# Mutations in a minibinder against a bacterial DUF4468 domain-containing protein

The target was a bacterial DUF4468 domain-containing protein.

Target sequence: MIHRQNLDSLIFSYVKKLLFILCFTSAINAQFDPPNIEYKGFSKIDCLGLIVSGLEEEVLLSEMEKIFFTIGQETLSKNVTLGSFTDCPLYPLSIQFVTKQNKDGTFSGTISVAVEATVESTTIEVKYPSVDRENWYYQVGFMPIIEDKIVLNNSDNTYILHETKMLMQKVLDQFALYSIEYP

Starting binder sequence: SRRRRLVAIAALVLRAILQLKAENGDDDDIESLIRAIAVVYYRASEEDDDDDDDEDEELAQEIIDIIKDLLENYDFSASDEKLLREILAKLES

Structure prediction before any mutation:
């Protein structure tokens, strides 16, 4: 009786430790996986705010703003307001440059264009970077709900403007389609 | 709502700081800024009593202080600096 009770208690303790390790590992992995986006409610997105990030060229920045308003007005329902990020912060239209300037003044890297949404708070935990921390930061921020990218190889400003315009057209066409398909 | 706008703003400021980290590597000051803005994001995004104007003002002020620190001490791309200054102007208005 006492031997069996001690064995059962010991097994319970080991099972409890094992379950804790498994739960902790699963929780960490789940926190770092992007949440699943349920495609619905796109017709309720009535405001897109432009974000441009990583762009050093001020002339290009001005052109990106013009492209956004021109293509957006031509492509989207009149019910969708186009604005700056501070006007429309909940669903940014993000143009992100991850580029380096080559010695000849051209650029190499990537351009991405996305419609984004904030990650819902119920799936977010704050964890600080450390030796023991990994990728916690994508738990905080925006998730692309529609995205496209291109690679730049020794590209000049004319090419960059053209390709960004094409990317933006594709993303906004998809957004307009999703507003019909996933109301 | 003002609270959801603050969440979005904090998310964007975090993106800017993470880009600094990628460019500057590990730095105790950058890590401290990441923690500060992550706390703001977490507080703004919690399921809580929504109509607390005093808390919203505290969160806005913490974001303002972080942006001012960033702009004073670091260099940003033209687009990122413009964005941070627009947010700062909006929050201070």
């Amino acid at each position: 009786m006492i031997h069996r009770q001690n064995l059962d208690s010991l097994i319970f303790s080991y099972v409890k430790k094992l379950l804790f390790i498994l739960c902790f590992t699963s929780a960490i992995n789940a926190q770092f996986d992007p949440p699943n986006i349920e495609y619905k409610g796109f017709s309720k997105i009535d405001c897109l705010g432009l974000i441009v990030s990583g762009l050093e060229e001020e002339v290009l920045l001005s052109e990106m703003e013009k492209i956004f308003f021109t293509i957006g007005q031509e492509t989207l329902s009149k019910n969708v307001t186009l604005g700056s990020f501070t006007d429309c912060p909940l669903y940014p239209l993000s143009i992100q440059f991850v580029t380096k300037q080559n010695k000849d003044g051209t650029f190499s890297g990537t351009i991405s264009v996305a419609v984004e949404a904030t990650v819902e708070s119920t799936t977010i935990e704050v964890k600080y970077p450390s030796v023991d921390r990994e990728n916690w930061y994508y738990q905080v921020g925006f998730m692309p709900i529609i995205e496209d990218k291109i690679v730049l190889n020794n590209s000049d400003n004319t090419y960059i403007l053209h390709e960004t315009k094409m990317l933006m057209q594709k993303v906004l066409d998809q957004f307009a389609l999703y507003s019909i398909e996933y109301p | 709502s003002r609270r959801r706008r603050l969440v979005a703003i904090a998310a964007l400021v975090l993106r800017a700081i993470l880009q600094l980290k990628a460019e500057n590597g590990d730095d105790d000051d950058i890590e401290s800024l990441i923690r500060a803005i992550a706390v703001v994001y977490y507080r703004a995004s919690e399921e809580d009593d929504d109509d607390d104007d005093d808390e919203d003002e505290e969160l806005a002020q913490e974001i303002i202080d972080i942006i001012k620190d960033l702009l004073e001490n670091y260099d940003f791309s033209a687009s990122d600096e413009k964005l941070l200054r627009e947010i700062l102007a909006k929050l201070e208005s």

All structures and outcomes below were computed predictions, not laboratory measurements.

## S77N

With S77N introduced, the predicted verdict for binding was a large impairment. In a binder loop, Ser77 had rested against target Gly54 and Glu56. Asn77 kept both and reached target Leu55, while binder Ala8 lost its contact with target Phe142. The larger amide may have disturbed how the binder sat, although the local contacts showed no obvious defect. The starting design remained the running best.

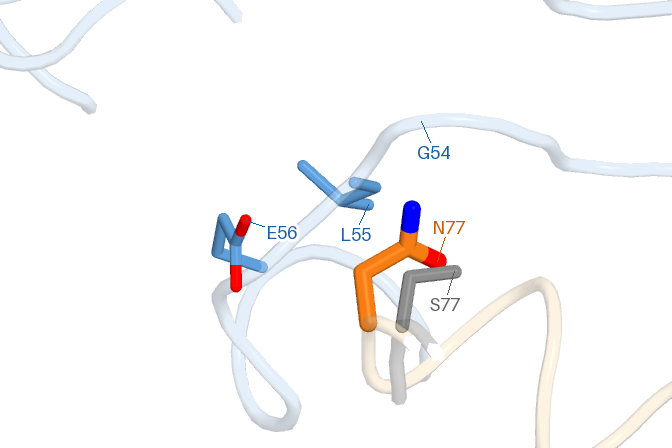
S77N beside target Gly54, Leu55 and Glu56, with the old side chain in gray, the new one in orange and target residues in blue. Dashes in these pictures mark polar contacts in a single prediction; the description keeps to bonds found in a majority of the models.

## A11M

The modelled effect of A11M on target engagement was a sharp reduction relative to the running best. Ala11, in the binder's first helix, had lain against target Gly141 and Phe142. Methionine added target Val140, but binder Arg4 came away from target Leu90. This close approach probably left little room for a long side chain, and the mutation was dropped.

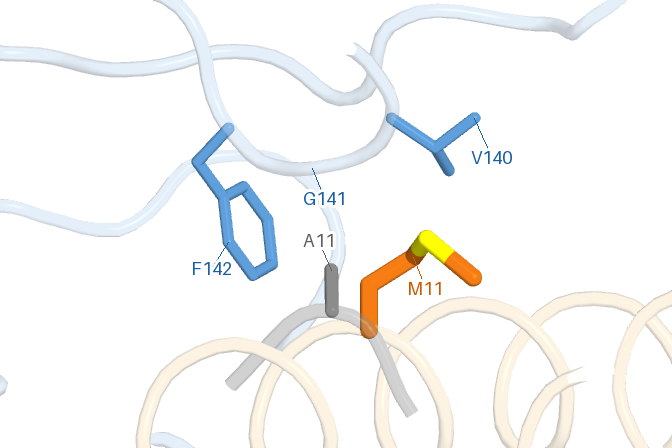
A11M with target Val140, Gly141 and Phe142.

## A38S and Y42L

The candidate carrying A38S and Y42L, modelled in complex with the target, was seemingly a stronger binder. Both mutations lay in the binder's second helix. Ser38 gave up the contact alanine had made with target Trp136, whereas Leu42 packed against target Trp136 and Val140, where tyrosine had found no consistent partner. The pose shifted, binder Ser77 gained a hydrogen bond to the backbone of target Gly54, and binder Leu18 left target Tyr137.

Leucine plausibly suited this hydrophobic patch, but neither mutation was tested alone. Both were carried forward.

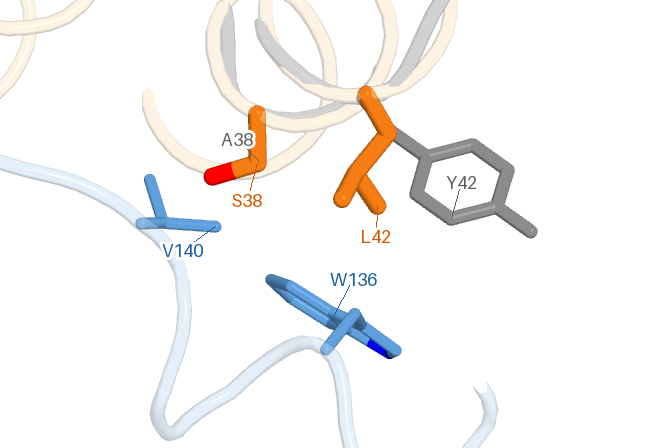
Y42L and A38S with target Trp136 and Val140, the earlier binder superimposed on the new pose.

## S45G and I87K

Predicted affinity following S45G and I87K turned out far lower. Binder Ser45, in the second helix, had touched target Glu120, and binder Ile87, in the fourth, had packed against target Phe85. The candidate could not be placed reliably, so its contacts were unknown. Glycine may have loosened the helix, and lysine would have brought a charge to an aromatic surface. Neither was kept.

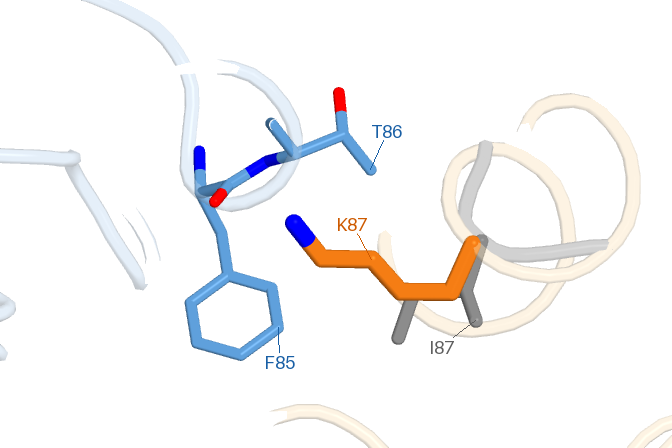
I87K with target Phe85 and Thr86, the candidate superimposed on the earlier pose.

## L42E and D80T

When the binder carried L42E and D80T, its computed affinity fell. Glu42 exchanged leucine's packing against target Trp136 and Val140 for a salt bridge to target Arg133. In the binder's fourth helix, Asp80 had contacted target Ser53 and hydrogen-bonded to the Gly54 backbone, but Thr80 only grazed target Val52. The binder moved, gaining some contacts while its Arg15 lost a hydrogen bond to target Ser94. The gains apparently did not repay the losses, and the running best stood.

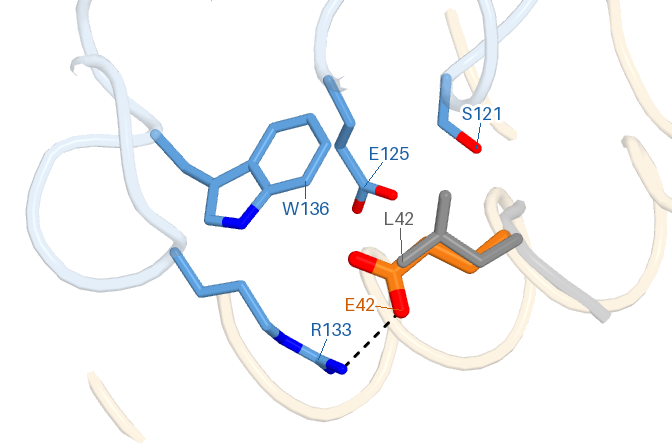
L42E with target Ser121, Glu125, Arg133 and Trp136, the earlier binder superimposed on the new pose.

## D28T and S77N

Introducing D28T and S77N was predicted to impair binding severely. Position 28, in the binder's second helix, had no lasting target contact with either side chain. Binder Asn77 still lay against target Gly54, Leu55 and Glu56 but lacked serine's hydrogen bond to Gly54. Binder Arg5 and Arg15 also lost hydrogen bonds to target Asp87 and Ser94, respectively. Given its earlier result alone, S77N was the likelier cause. Both mutations were discarded.

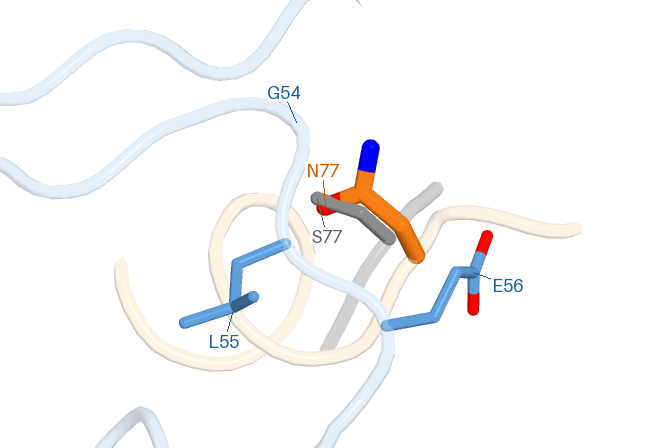
S77N with target Gly54, Leu55 and Glu56.

## E31D and L33F

With E31D and L33F, modelled target engagement was greatly reduced relative to the running best. Neither position, both in the binder's second helix, held a stable target contact before or after. Elsewhere, binder Arg5 and Ser77 lost hydrogen bonds to the target backbone, and binder Glu23 approached the like-charged target Glu56. Altered packing within the binder may have been responsible, but the contacts offered no direct explanation. The pair was not retained.

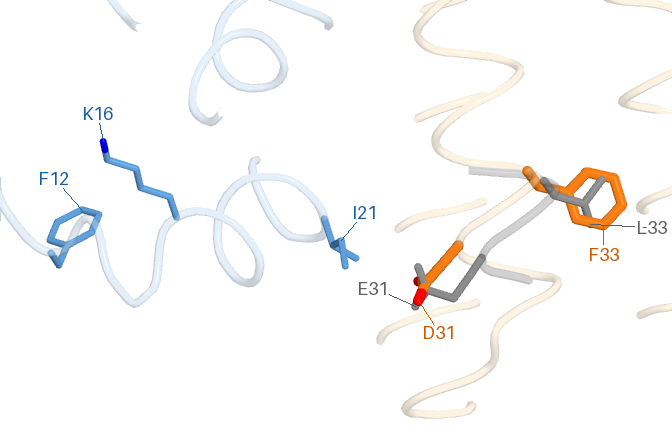
E31D and L33F with target Phe12, Lys16 and Ile21.

## L14Y

Modelled with the target, the L14Y candidate appeared to be a stronger binder. In the binder's first helix, Tyr14 packed against target Val140 as leucine had, while binder Arg5 lost its hydrogen bond to the backbone of target Asp87. The broad aromatic ring may have covered the valine better, although no new contact accounted for the gain. L14Y joined A38S and Y42L in the running best.

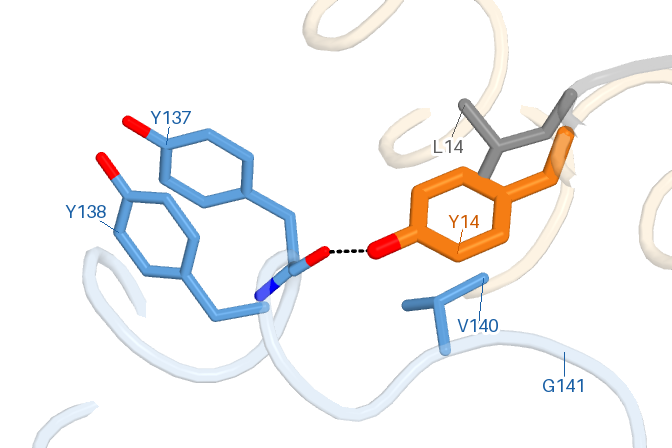
L14Y with target Tyr137, Tyr138, Val140 and Gly141.

## A8N and A11F

Computed affinity following A8N and A11F, both in the binder's first helix, turned out much lower. Ala8 had nestled among target Pro89, Leu90 and Phe142; asparagine kept Phe142 and hydrogen-bonded to the Pro89 backbone, but lost Leu90. Binder Phe11 retained target Gly141 and Phe142 and added Phe24.

The pose changed, and binder Arg5, Val7 and Tyr14 lost their packing against target Pro89, Thr118 and Val140, respectively. As with A11M, extra bulk probably kept the helix from settling closely. Both alanines were retained.

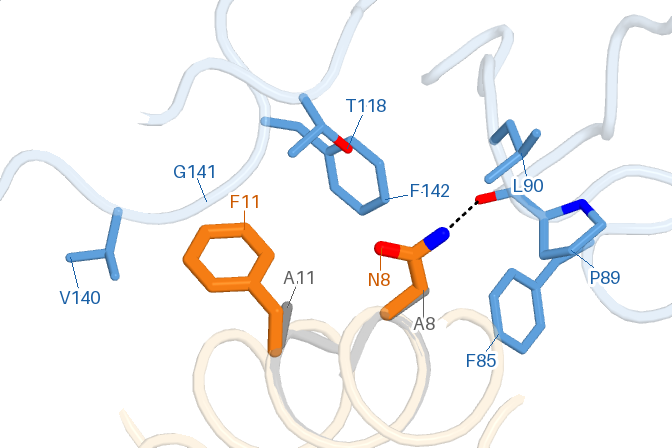
A8N and A11F with target residues including Pro89, Leu90, Gly141 and Phe142, the earlier binder superimposed on the new pose.

## F76Y and K82E

With the binder carrying F76Y and K82E, its affinity was predicted to fall. Binder Phe76, in a loop, had only brushed target Glu56, and tyrosine made no regular contact. In the binder's fourth helix, Lys82 had formed a salt bridge with target Glu65, whereas Glu82 placed two negative charges together. Binder Leu83 also lost target Ile51. Repulsion was the simplest explanation, though K82E was not isolated. The running best was unchanged.

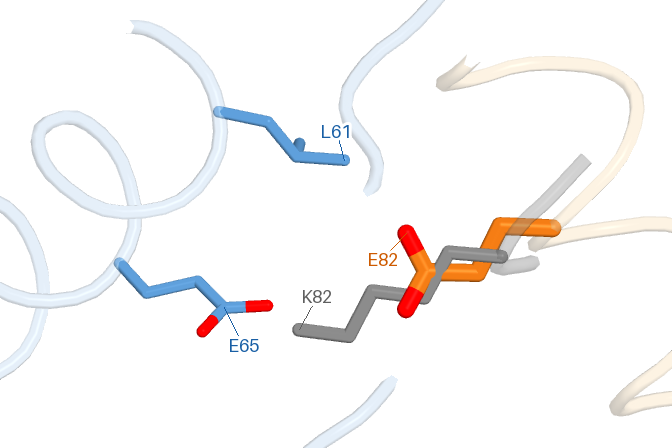
K82E with target Leu61 and Glu65.

## S45V

With S45V introduced, the computed verdict for binding was essentially no change. Binder Ser45 had only skimmed target Glu120 in the running best, and valine packed against both Val119 and Glu120. The added packing may have been worth little, or been offset by valine's modest preference for helices. Serine stayed.

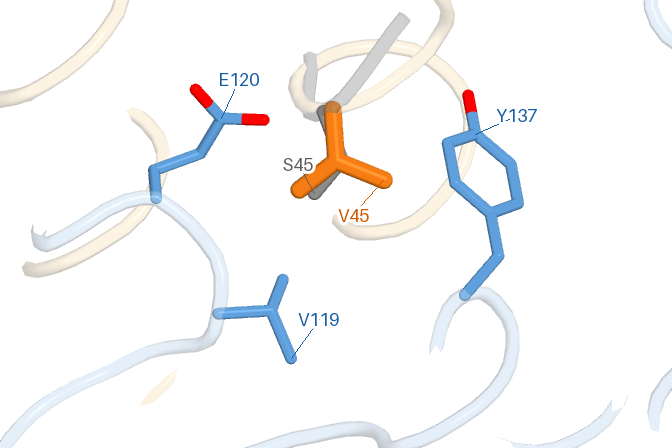
S45V with target Val119, Glu120 and Tyr137, the earlier binder superimposed on the new pose.

## S79E and L83V

The predicted effect of S79E and L83V on target engagement was a steep reduction. In the binder's fourth helix, Ser79 had hydrogen-bonded to the backbone of target Val52, Gly54 and Leu55 while packing against Val52, Leu55 and Leu61. Binder Leu83 had rested on target Ile51.

No dependable pose emerged for the candidate. Glutamate was probably too large for serine's snug site, and valine may have been too short to replace leucine. Neither mutation was carried forward.

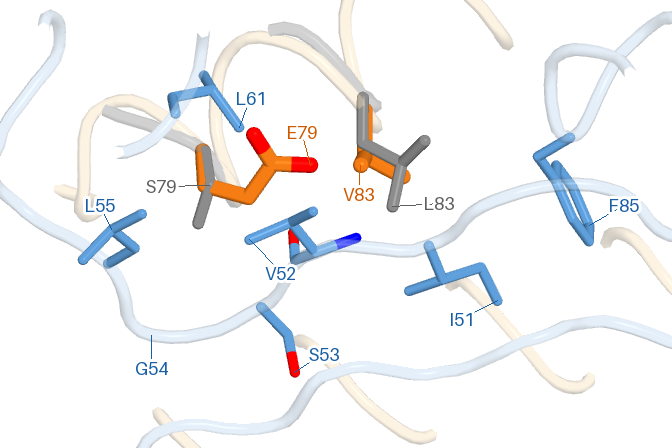
S79E and L83V with target Ile51 to Leu55, Leu61 and Phe85, the candidate superimposed on the earlier pose.

## L12F and S77P

The candidate with L12F and S77P seemed a stronger binder in the modelled complex. In the binder's first helix, Phe12 kept leucine's partners, target Ile51 and Phe85. Binder Pro77 remained against target Gly54 and Glu56 but gave up serine's hydrogen bond and its Leu55 contact. The pose shifted, and binder Arg5 regained its hydrogen bond to the backbone of target Asp87.

Phenylalanine may have filled the hydrophobic site more fully, and proline may have stiffened the loop, but their contributions could not be separated. Both entered the running best.

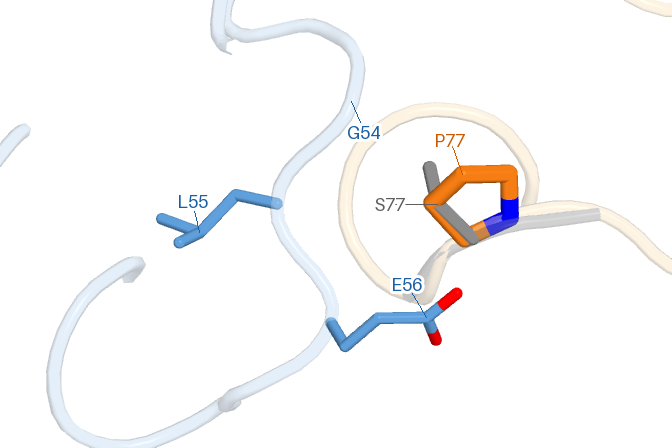
S77P with target Gly54, Leu55 and Glu56, the earlier binder superimposed on the new pose.

## P77S and I87V

Predicted affinity following P77S and I87V came out far lower. Where binder Pro77 had packed against target Gly54 and Glu56, the restored serine merely grazed Leu55 and Glu56. Binder Val87, one carbon smaller than isoleucine, lost target Phe85. The binder also moved, and its Tyr41 and Arg5 parted from target Gly141 and Asp87, respectively. Because serine had served in earlier designs, the shorter residue at 87 plausibly contributed. Both mutations were rejected.

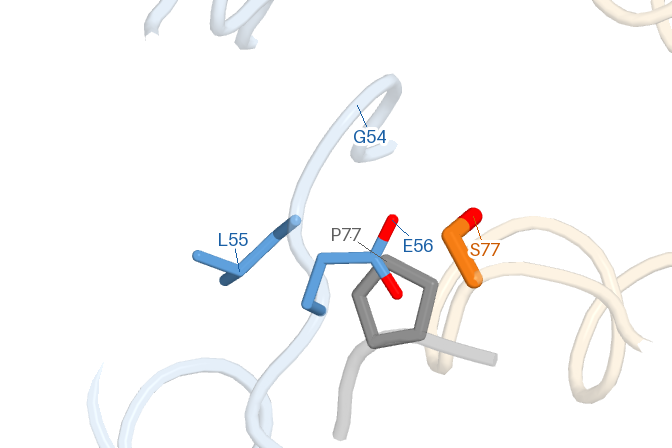
P77S with target Gly54, Leu55 and Glu56.

## Y14F and E86R

When the binder carried Y14F and E86R, its expected affinity held roughly steady. Despite a shift in pose, binder Phe14 kept tyrosine's contact with target Val140. In the binder's fourth helix, Glu86 had lightly touched target Thr86, and arginine was similarly marginal against Ser84 and Thr86. The tyrosine hydroxyl thus seemed dispensable, unless the mutations offset each other. Neither was adopted.

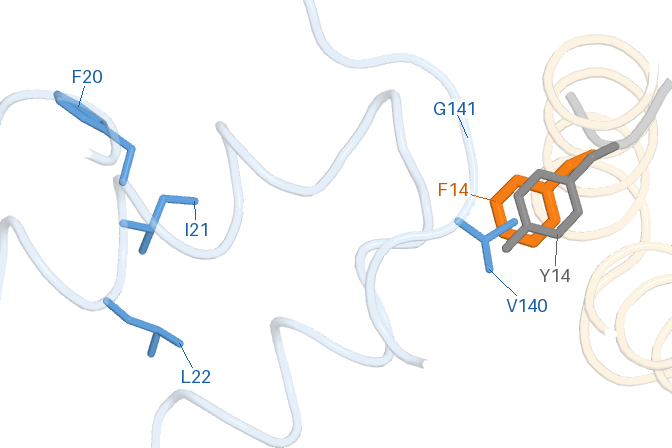
Y14F with target Phe20, Ile21, Leu22, Val140 and Gly141.

## The resulting design and the target's preferences

The best design overall carried L12F, L14Y, A38S, Y42L and S77P. It was predicted to bind far better than the starting design, with a confidently modelled interface.

Final binder sequence: SRRRRLVAIAAFVYRAILQLKAENGDDDDIESLIRAISVVYLRASEEDDDDDDDEDEELAQEIIDIIKDLLENYDFPASDEKLLREILAKLES

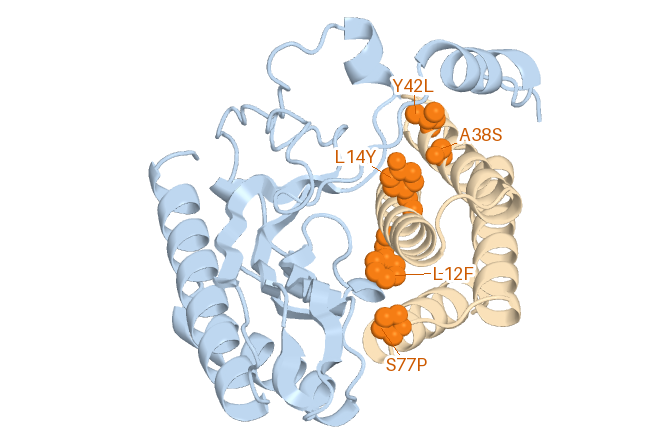
The whole final complex, with the target in pale blue, the binder in pale orange and side chains that differ from the start as orange spheres.

Along the binder's first helix, the predictions favored small residues at 8 and 11, close against target Phe142, and aromatic rings at 12 and 14. Hydrophobic side chains covered two target patches: binder Phe12, Leu83 and Ile87 gathered around target Ile51 and Phe85, while binder Tyr14, Tyr41 and Leu42 surrounded target Val140.

Beside the target stretch from Val52 to Glu56, the favored binder had a compact proline at 77, followed by Ala78, Ser79 and Asp80, all hydrogen-bonded to the target backbone. A positive charge at binder position 82 complemented target Glu65. Binder Arg5 bonded to the backbone of target Thr86 and Asp87, and binder Arg15 to target Ser94 and Glu116, although neither arginine was varied.

The predictions most clearly disfavored methionine at binder position 11 and asparagine at 77. Paired mutations also argued, less directly, against bulk at 8, negative charge at 42, 79 or 82, and a shorter or charged residue at 87. Overall, they favored a close fit that preserved the existing packing, since extra contacts alone did not reliably improve a candidate.